Biochemist: The target is the RapZ C-terminal domain-containing protein from Actinomycetes.

Target sequence: MNPIMLTSFGYLHLPTDADGHPVPPTADRIEDVRERLRDPAAARDILDLDGRDPRVQAVVLATPGATELLDNLTAYALLPAGPRHIAIGCAGGKHRACALVELLAQRLLQRDVPVAVEHRHAHLPRVLKASR

Starting minibinder sequence: DRLEELKKQFDKAAKELIKLYKKHTGKDVEYIMDDDEVIFNLKVLNEKVDDKEYQKVKDKVIDLMAAIYLEGYRRKQ

Predicted starting complex, target first:
Amino acid sequence: MNPIMLTSFGYLHLPTDADGHPVPPTADRIEDVRERLRDPAAARDILDLDGRDPRVQAVVLATPGATELLDNLTAYALLPAGPRHIAIGCAGGKHRACALVELLAQRLLQRDVPVAVEHRHAHLPRVLKASR
Amino acid sequence: DRLEELKKQFDKAAKELIKLYKKHTGKDVEYIMDDDEVIFNLKVLNEKVDDKEYQKVKDKVIDLMAAIYLEGYRRKQ
């Protein structure tokens, strides 16, 4: 019995290496959704929730590209010599990344694929935009 | 109940893994379980340690994470 590990994280919360570059989790695939999926921050009802909540999952799933990304990650996870670890990162690790990991986990469990889930930063306060 | 028993087993196994990690690397690691489904700051799962005992305990931790997630999922159905 070999669970697939699914990790959500926020790039804004990652440690940096000596050169100042963020150090993401080690995984077989690291999916960066900061630029690929629109930030749902305008949905004020979910700002204080995290991606473990079904309301956050519904908002994220409705984002253009989210279903296609989940289909791709699901197919990747189901390859005969598939991954042992998939990591998904967004800016804060609270909404997009967390919700996508939960949605992917649900799809894999529905296919009787065991998953271990780690949400690294979902418990942290929402990162507010800096003035620019 | 079943979820609480799994969480106790996970806490024990995670602490054992952290001790083994410290033994082999000299580094301290902490973890926090936020709720039934959230486990974070367990960096030891991402680092390789060339030791059979370490790997066995790591596999046990991962299996317990999977069991905890499945139990939470079933309760939501």

All structures and effects on binding here are computed predictions, not laboratory measurements.

What does A67L do to the binder?

Structural biologist: The modelled interface improves. A67, in helix 3, has no lasting contact with the target, whereas the longer leucine reaches target M1. That added hydrophobic packing probably explains the gain, and this mutant becomes the current lead.

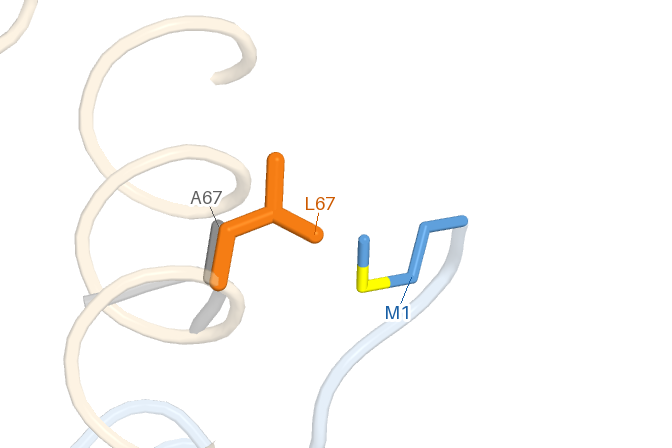
Binder mutation A67L beside target M1, with the old side chain gray, the new one orange and target residues blue. Throughout, dashed lines are the polar contacts of just the one model drawn; some don't hold up in repeat predictions, and the text doesn't count them.

Biochemist: What about adding K43S, D63N and M65N together?

Structural biologist: The mutant ranks better, and all three are kept. In helix 2, K43 only grazes target E118 and R120, while serine rests against target P25 and hydrogen-bonds with T26. In helix 3, N65 preserves methionine's packing against target A116 and adds a hydrogen bond to the V117 backbone. Binder position 63 skims target M1 and P3 either way. Short polar side chains may suit these stretches of target backbone, but no single mutation can take the credit.

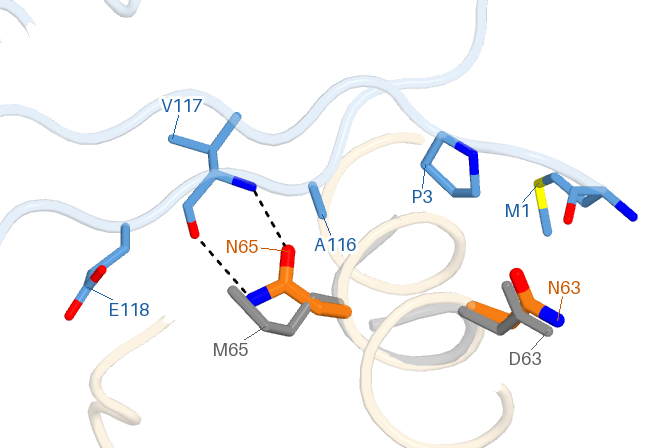
M65N and D63N with target M1, P3, A116, V117 and E118.

Biochemist: How does V44E fare?

Structural biologist: It ranks about the same, so valine stays. V44 in helix 2 has no steady partner, and glutamate merely brushes target R120. Binder N41 gains packing against target E118 and R120, while binder L42 and S43 give up some contacts, so the changes may cancel.

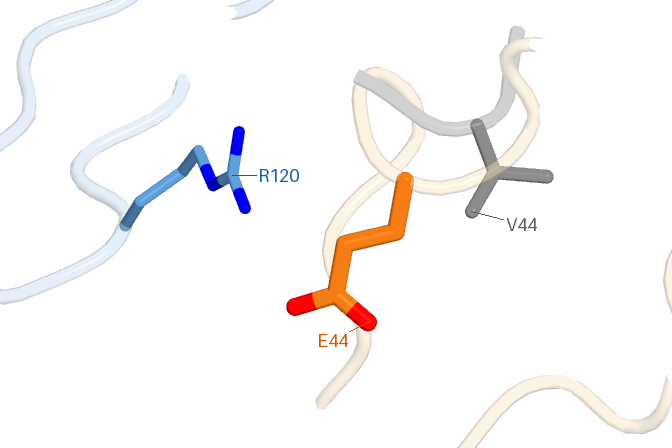
V44E near target R120, with the old binder laid onto the new pose.

Biochemist: And S43Q with L70Y?

Structural biologist: The modelled interaction gets weaker, and neither is kept. Glutamine loses serine's hold on target P25 and T26, only grazing P15 and R120. Binder position 70, in helix 3, hardly reaches target L109 with either side chain. Glutamine may be too long for the spot beside target T26, although the pair leaves the cause open.

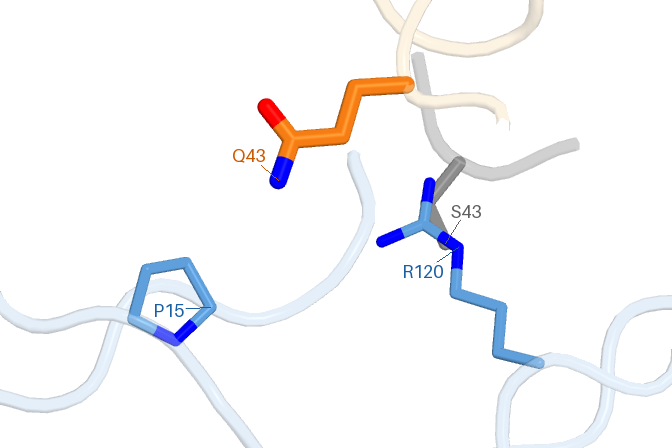
S43Q near target P15 and R120, with the old binder laid onto the new pose.

Biochemist: What happens with D34W?

Structural biologist: It ranks far worse than the current lead. Neither residue at this strand 1 position contacts the target steadily. Binder L42 loses its packing against target M5, but the contacts do not really explain so large a drop.

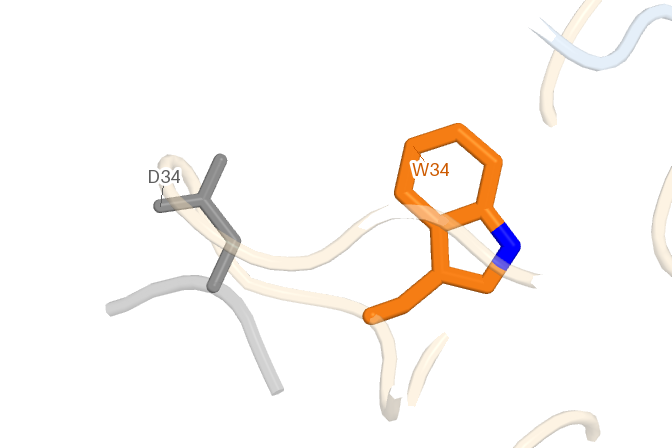
D34W, with the old binder laid onto the new pose and no target residue close enough to draw.

Biochemist: Suppose D34N comes with L42E and S43D?

Structural biologist: The modelled interface deteriorates sharply. L42, in helix 2, lies against target M5, A116 and E118, and its backbone hydrogen-bonds to E118. Glutamate instead turns to target P25 and T26 and forms a salt bridge with R120. Binder D43 loses serine's contacts, binder N46 loses hydrogen bonds to target T26 and H85, and position 34 still has no partner. The new salt bridge apparently cannot make up for these losses.

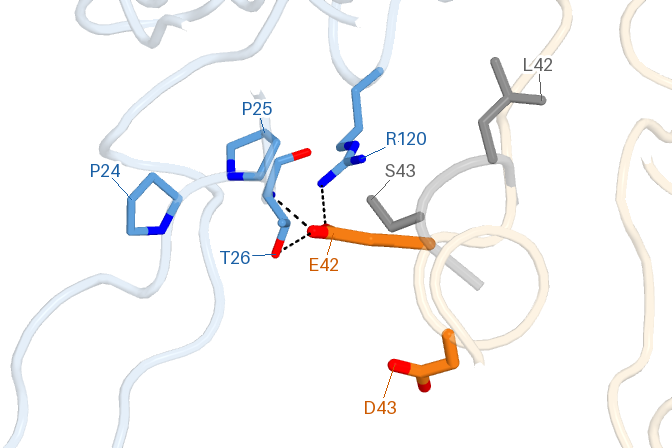
L42E and S43D with target P24, P25, T26 and R120, the old binder laid onto the new pose.

Biochemist: How about I32N, L42H and N65I?

Structural biologist: That mutant ranks far worse. Histidine leaves leucine's site to lean on target R120. Isoleucine at 65 still meets target A116, but its side chain cannot hydrogen-bond to the V117 backbone. In strand 1, binder position 32 loses a faint touch on target H123. The changes at 42 and 65 look the likelier causes, though this mutant cannot separate them.

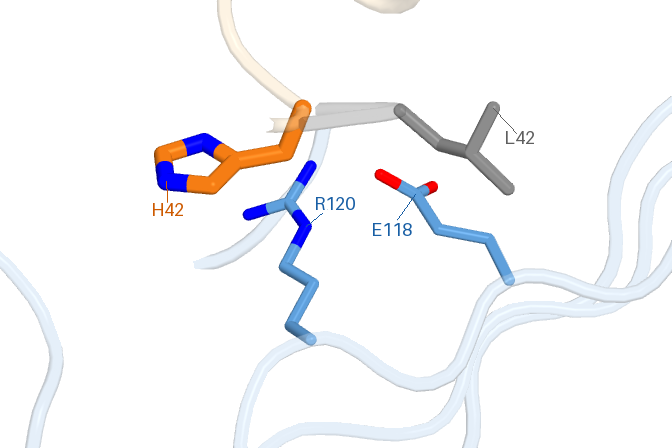
L42H with target E118 and R120, the old binder laid onto the new pose.

Biochemist: What do V49I and R74K do?

Structural biologist: The modelled interaction gets stronger, and both join the current lead. These conservative swaps, in a loop and helix 3 respectively, have no steady target contact before or after. Elsewhere, binder E37 gains packing against target H123, and binder S43 loses it against target P25. Any benefit seems indirect, and the contacts leave it unexplained.

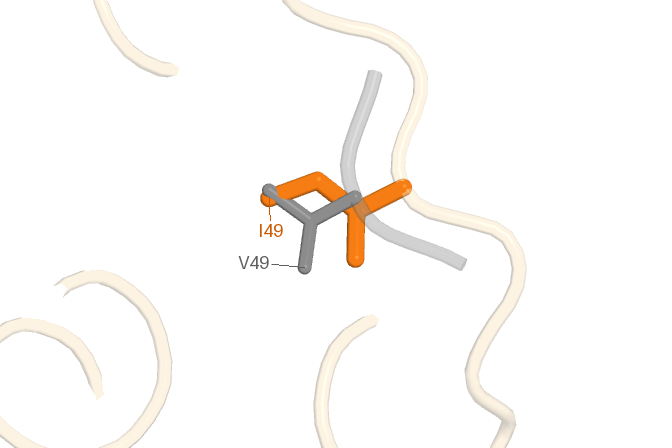
V49I, with no target residue close enough to draw.

Biochemist: And I39T together with N41Q?

Structural biologist: The pair ranks worse and is dropped. I39, in strand 2, rests on target H123, while the smaller, more polar threonine only skims target E118 and H119. Binder loop position 41 stays at the fringe of target E118 and R120. Losing nonpolar contact with the histidine is a plausible cause, even though binder E37 gains a hydrogen bond to it.

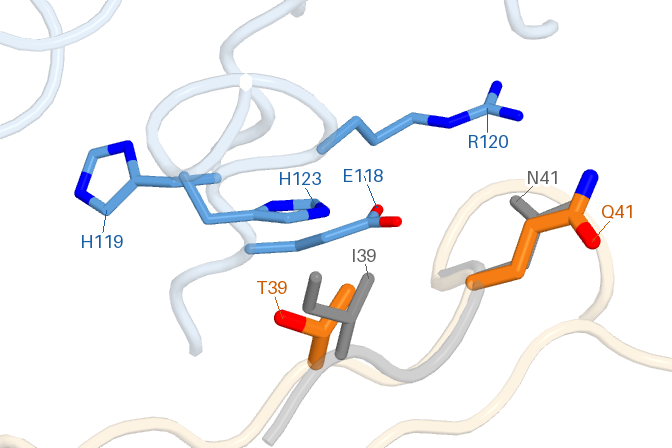
I39T and N41Q with target E118, H119, R120 and H123.

Biochemist: What comes of L42F plus N65D?

Structural biologist: The modelled interface deteriorates greatly. The binder can no longer be placed reliably, so there are no new contacts to read. In the current lead, L42 and N65 both meet target A116 and V117. Phenylalanine may be too bulky there, and aspartate lacks asparagine's hydrogen-bond donor while adding negative charge near target E118. Either could be responsible.

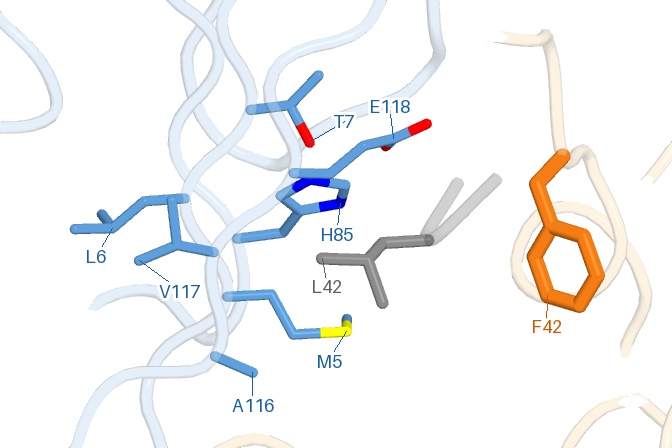
L42F laid onto the earlier design's pose, with target M5, L6, T7, H85, A116, V117 and E118.

Biochemist: What about the charge reversal E37R?

Structural biologist: It ranks worse. E37, in strand 2, forms a salt bridge with target R52 and lies against H123. Arginine pairs with target E102 instead and reaches R52, V117 and H119. Meanwhile, binder E30 loses its salt bridge to target R120, and binder L42 loses packing against target M5 and E118. The local gains seem to cost more elsewhere.

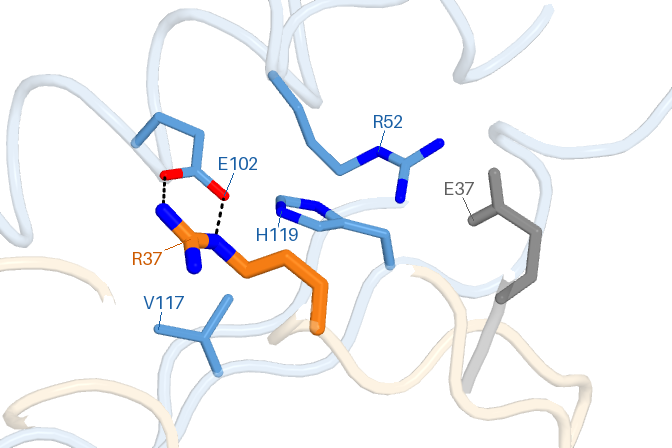
E37R with target R52, E102, V117 and H119, the old binder laid onto the new pose.

Biochemist: How does N41K compare?

Structural biologist: The modelled interaction gets much weaker. Asparagine grazes target E118 and R120, and lysine grazes only R120. However, binder E30 and E37 lose their salt bridges to target R120 and R52, although binder D34 picks up R52. A positive charge near the target's R120 may unsettle this arrangement.

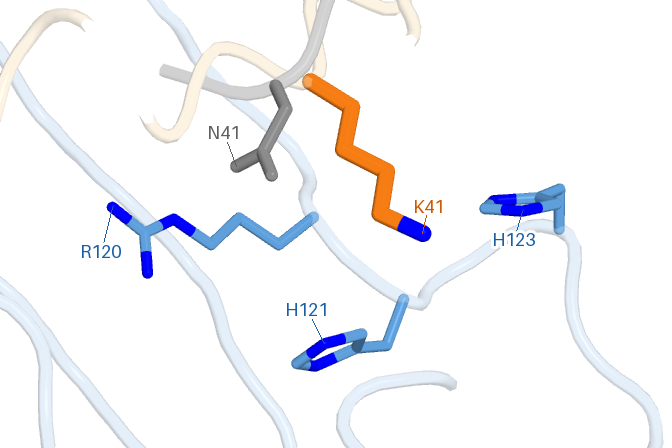
N41K with target R120, H121 and H123, the old binder laid onto the new pose.

Biochemist: And Y73I?

Structural biologist: This one ranks far worse. Y73, in helix 3, lies across Q106 and L109 on a target helix, and with isoleucine the prediction finds no dependable binding arrangement. A shorter, branched side chain probably cannot cover the surface that the aromatic ring does.

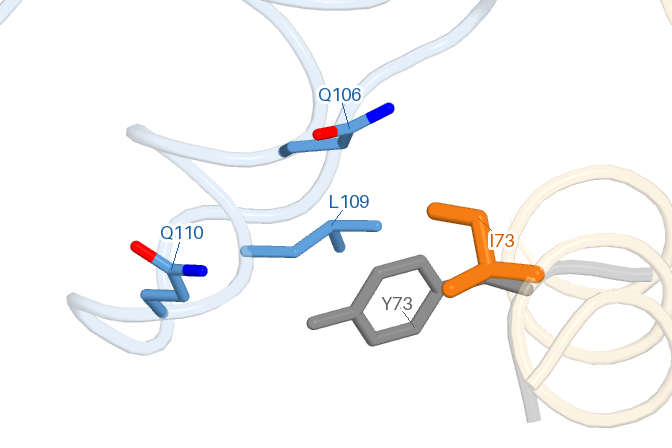
Y73I laid onto the earlier design's pose, with target Q106, L109 and Q110.

Biochemist: What does N65I do by itself?

Structural biologist: The modelled interface deteriorates. Packing against target A116 survives, but the hydrogen bond to the V117 backbone goes, as does the bond from binder S43's backbone to target T26. Methionine also lacks the V117 bond, which suggests that asparagine offers something here that nonpolar packing alone does not.

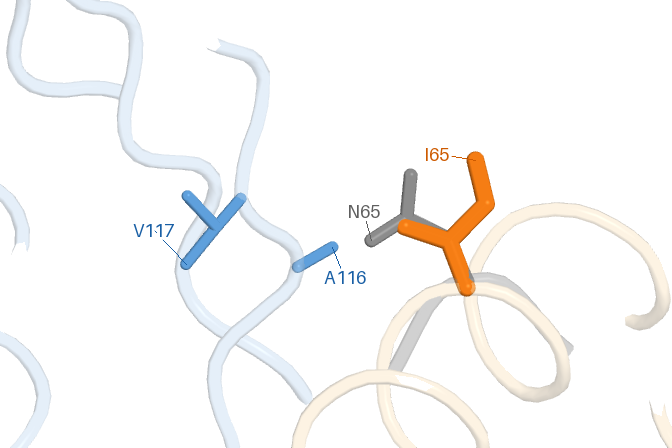
N65I with target A116 and V117.

Biochemist: What if L42K is paired with S43Q?

Structural biologist: The mutant ranks far worse, and its position on the target is uncertain. Lysine would put a charge where leucine meets the nonpolar target residues M5, A116 and V117. Glutamine may disrupt serine's hydrogen bonding with target T26. Both explanations are inferences from the old contacts.

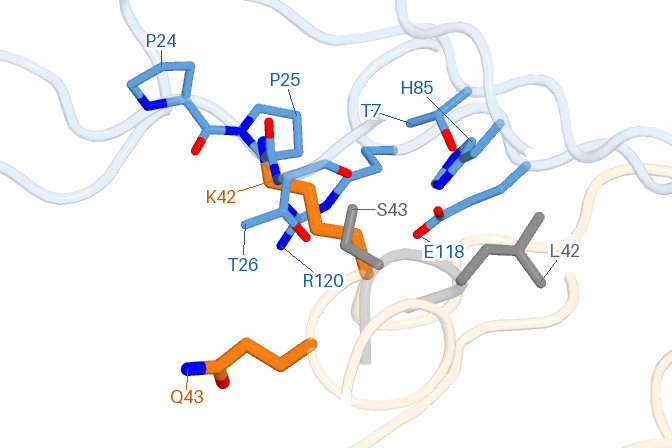
L42K and S43Q laid onto the earlier design's pose, with target T7, P24, P25, T26, H85, E118 and R120.

Biochemist: How do I39W and L67A fare?

Structural biologist: Together they make the modelled interaction weaker. Tryptophan settles against target E118 in place of H123, and returning binder position 67 to alanine removes its contact with target M1. That fits the earlier benefit of A67L, so tryptophan's own effect remains unclear.

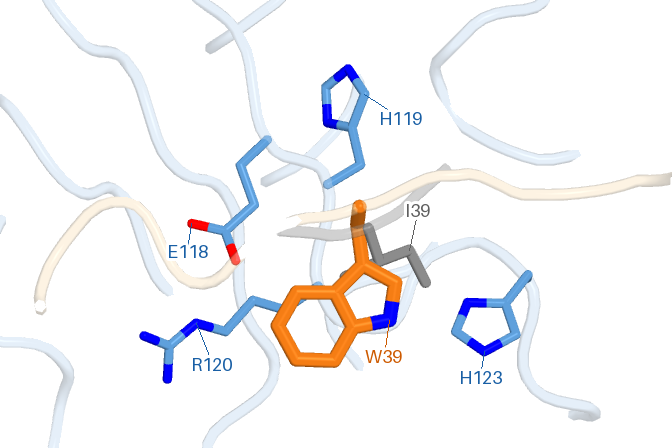
I39W with target E118, H119, R120 and H123.

Biochemist: And N41R with N46S?

Structural biologist: The modelled interface deteriorates markedly. R41 engages target E118 and R120 more closely than asparagine does. But N46, in helix 2, hydrogen-bonds with target T26 and H85, whereas the shorter serine scarcely reaches T26. That loss may matter, as may the positive charge at 41: as with N41K, binder E30 loses its salt bridge to target R120.

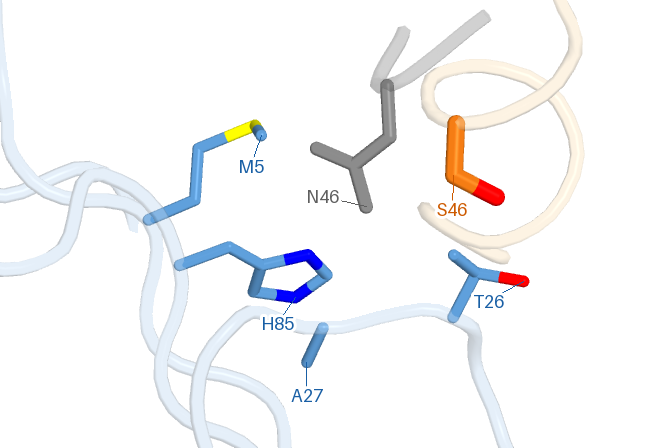
N46S with target M5, T26, A27 and H85.

Biochemist: What about N63I and Y69R?

Structural biologist: The modelled interaction gets far weaker, and the binder shifts. Y69, in helix 3, hydrogen-bonds to target E102 and nestles against A105, L109, V115 and V117. Arginine forms a salt bridge with E102 but keeps only V117 among those nonpolar partners. Binder position 63 also loosens its contact with target M1. Losing the ring's broad packing is the likelier cause, though it is not tested alone.

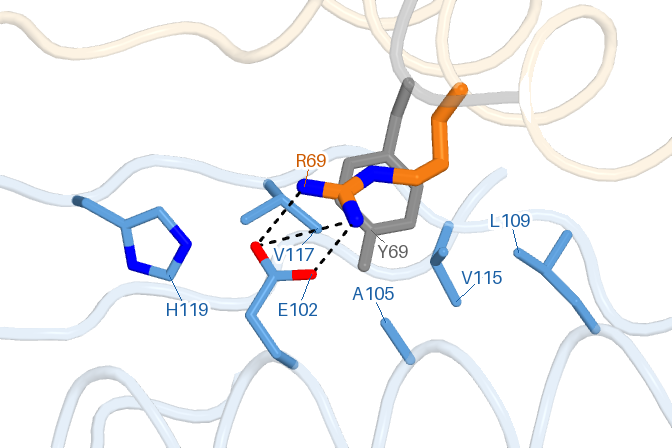
Y69R with target E102, A105, L109, V115, V117 and H119.

Biochemist: What does F40P do?

Structural biologist: It ranks far worse. Both side chains only brush target E118, so direct contact explains little. Proline restricts the backbone and removes its amide hydrogen, which may distort the binder's strand 2. Consistent with that, nearby E37 loses its contacts with target R52 and H123.

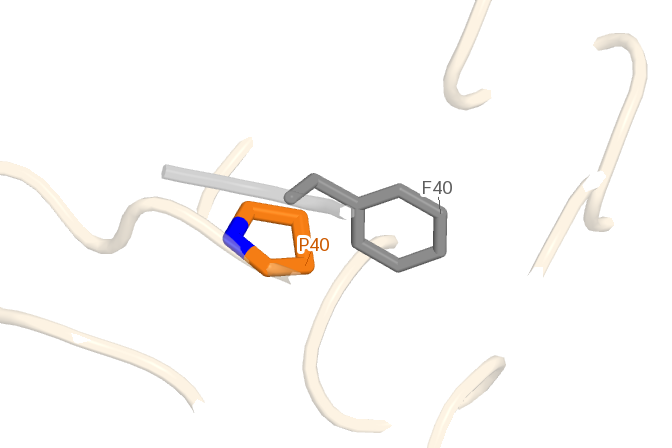
F40P, with no target residue close enough to draw.

Biochemist: Where does that leave the design?

Structural biologist: The best overall carries K43S, V49I, D63N, M65N, A67L and R74K. It ranks far better than the start, and its interface is predicted with confidence.

Final sequence: DRLEELKKQFDKAAKELIKLYKKHTGKDVEYIMDDDEVIFNLSVLNEKIDDKEYQKVKDKVINLNALIYLEGYKRKQ

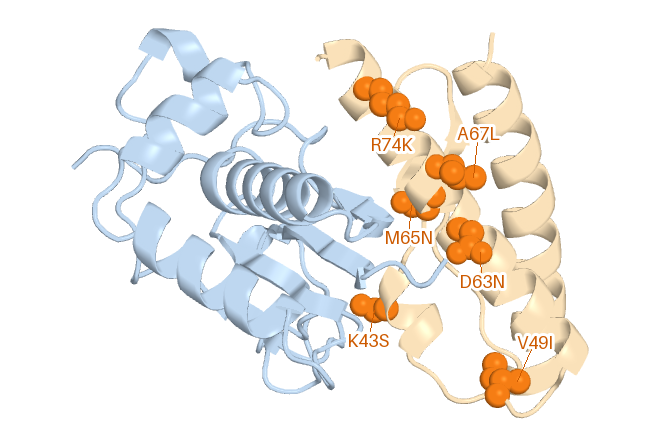
The whole final complex, with the target pale blue, the binder pale orange and side chains that differ from the start as orange spheres.

Biochemist: So what does this target want from a binder?

Structural biologist: The predictions favor nonpolar packing alongside short hydrogen-bonding side chains. Aromatic Y69 and Y73 cover the target helix from E102 to L109. Aliphatic L42 fits against target M5 and A116 through E118, while binder L45, I62, A66 and L67 cover the patch of target M1, P3 and M5. Among the small polar residues, binder S43 and N46 engage target T26, N46 also reaches H85, and binder N65 bonds to the target's V117 backbone. Acidic E30 and E37 pair with target R120 and R52, and nonpolar I39 rests on target H123.

Single mutations argue against tryptophan at binder position 34, positive charge at 37 or 41, proline at 40, and isoleucine at 65 or 73. Combined mutants suggest, less directly, avoiding charged or aromatic replacements for L42, larger residues at 43, a shorter one at 46, and loss of the ring at 69. The predictions generally favor preserving these contacts over gaining a new salt bridge at their expense.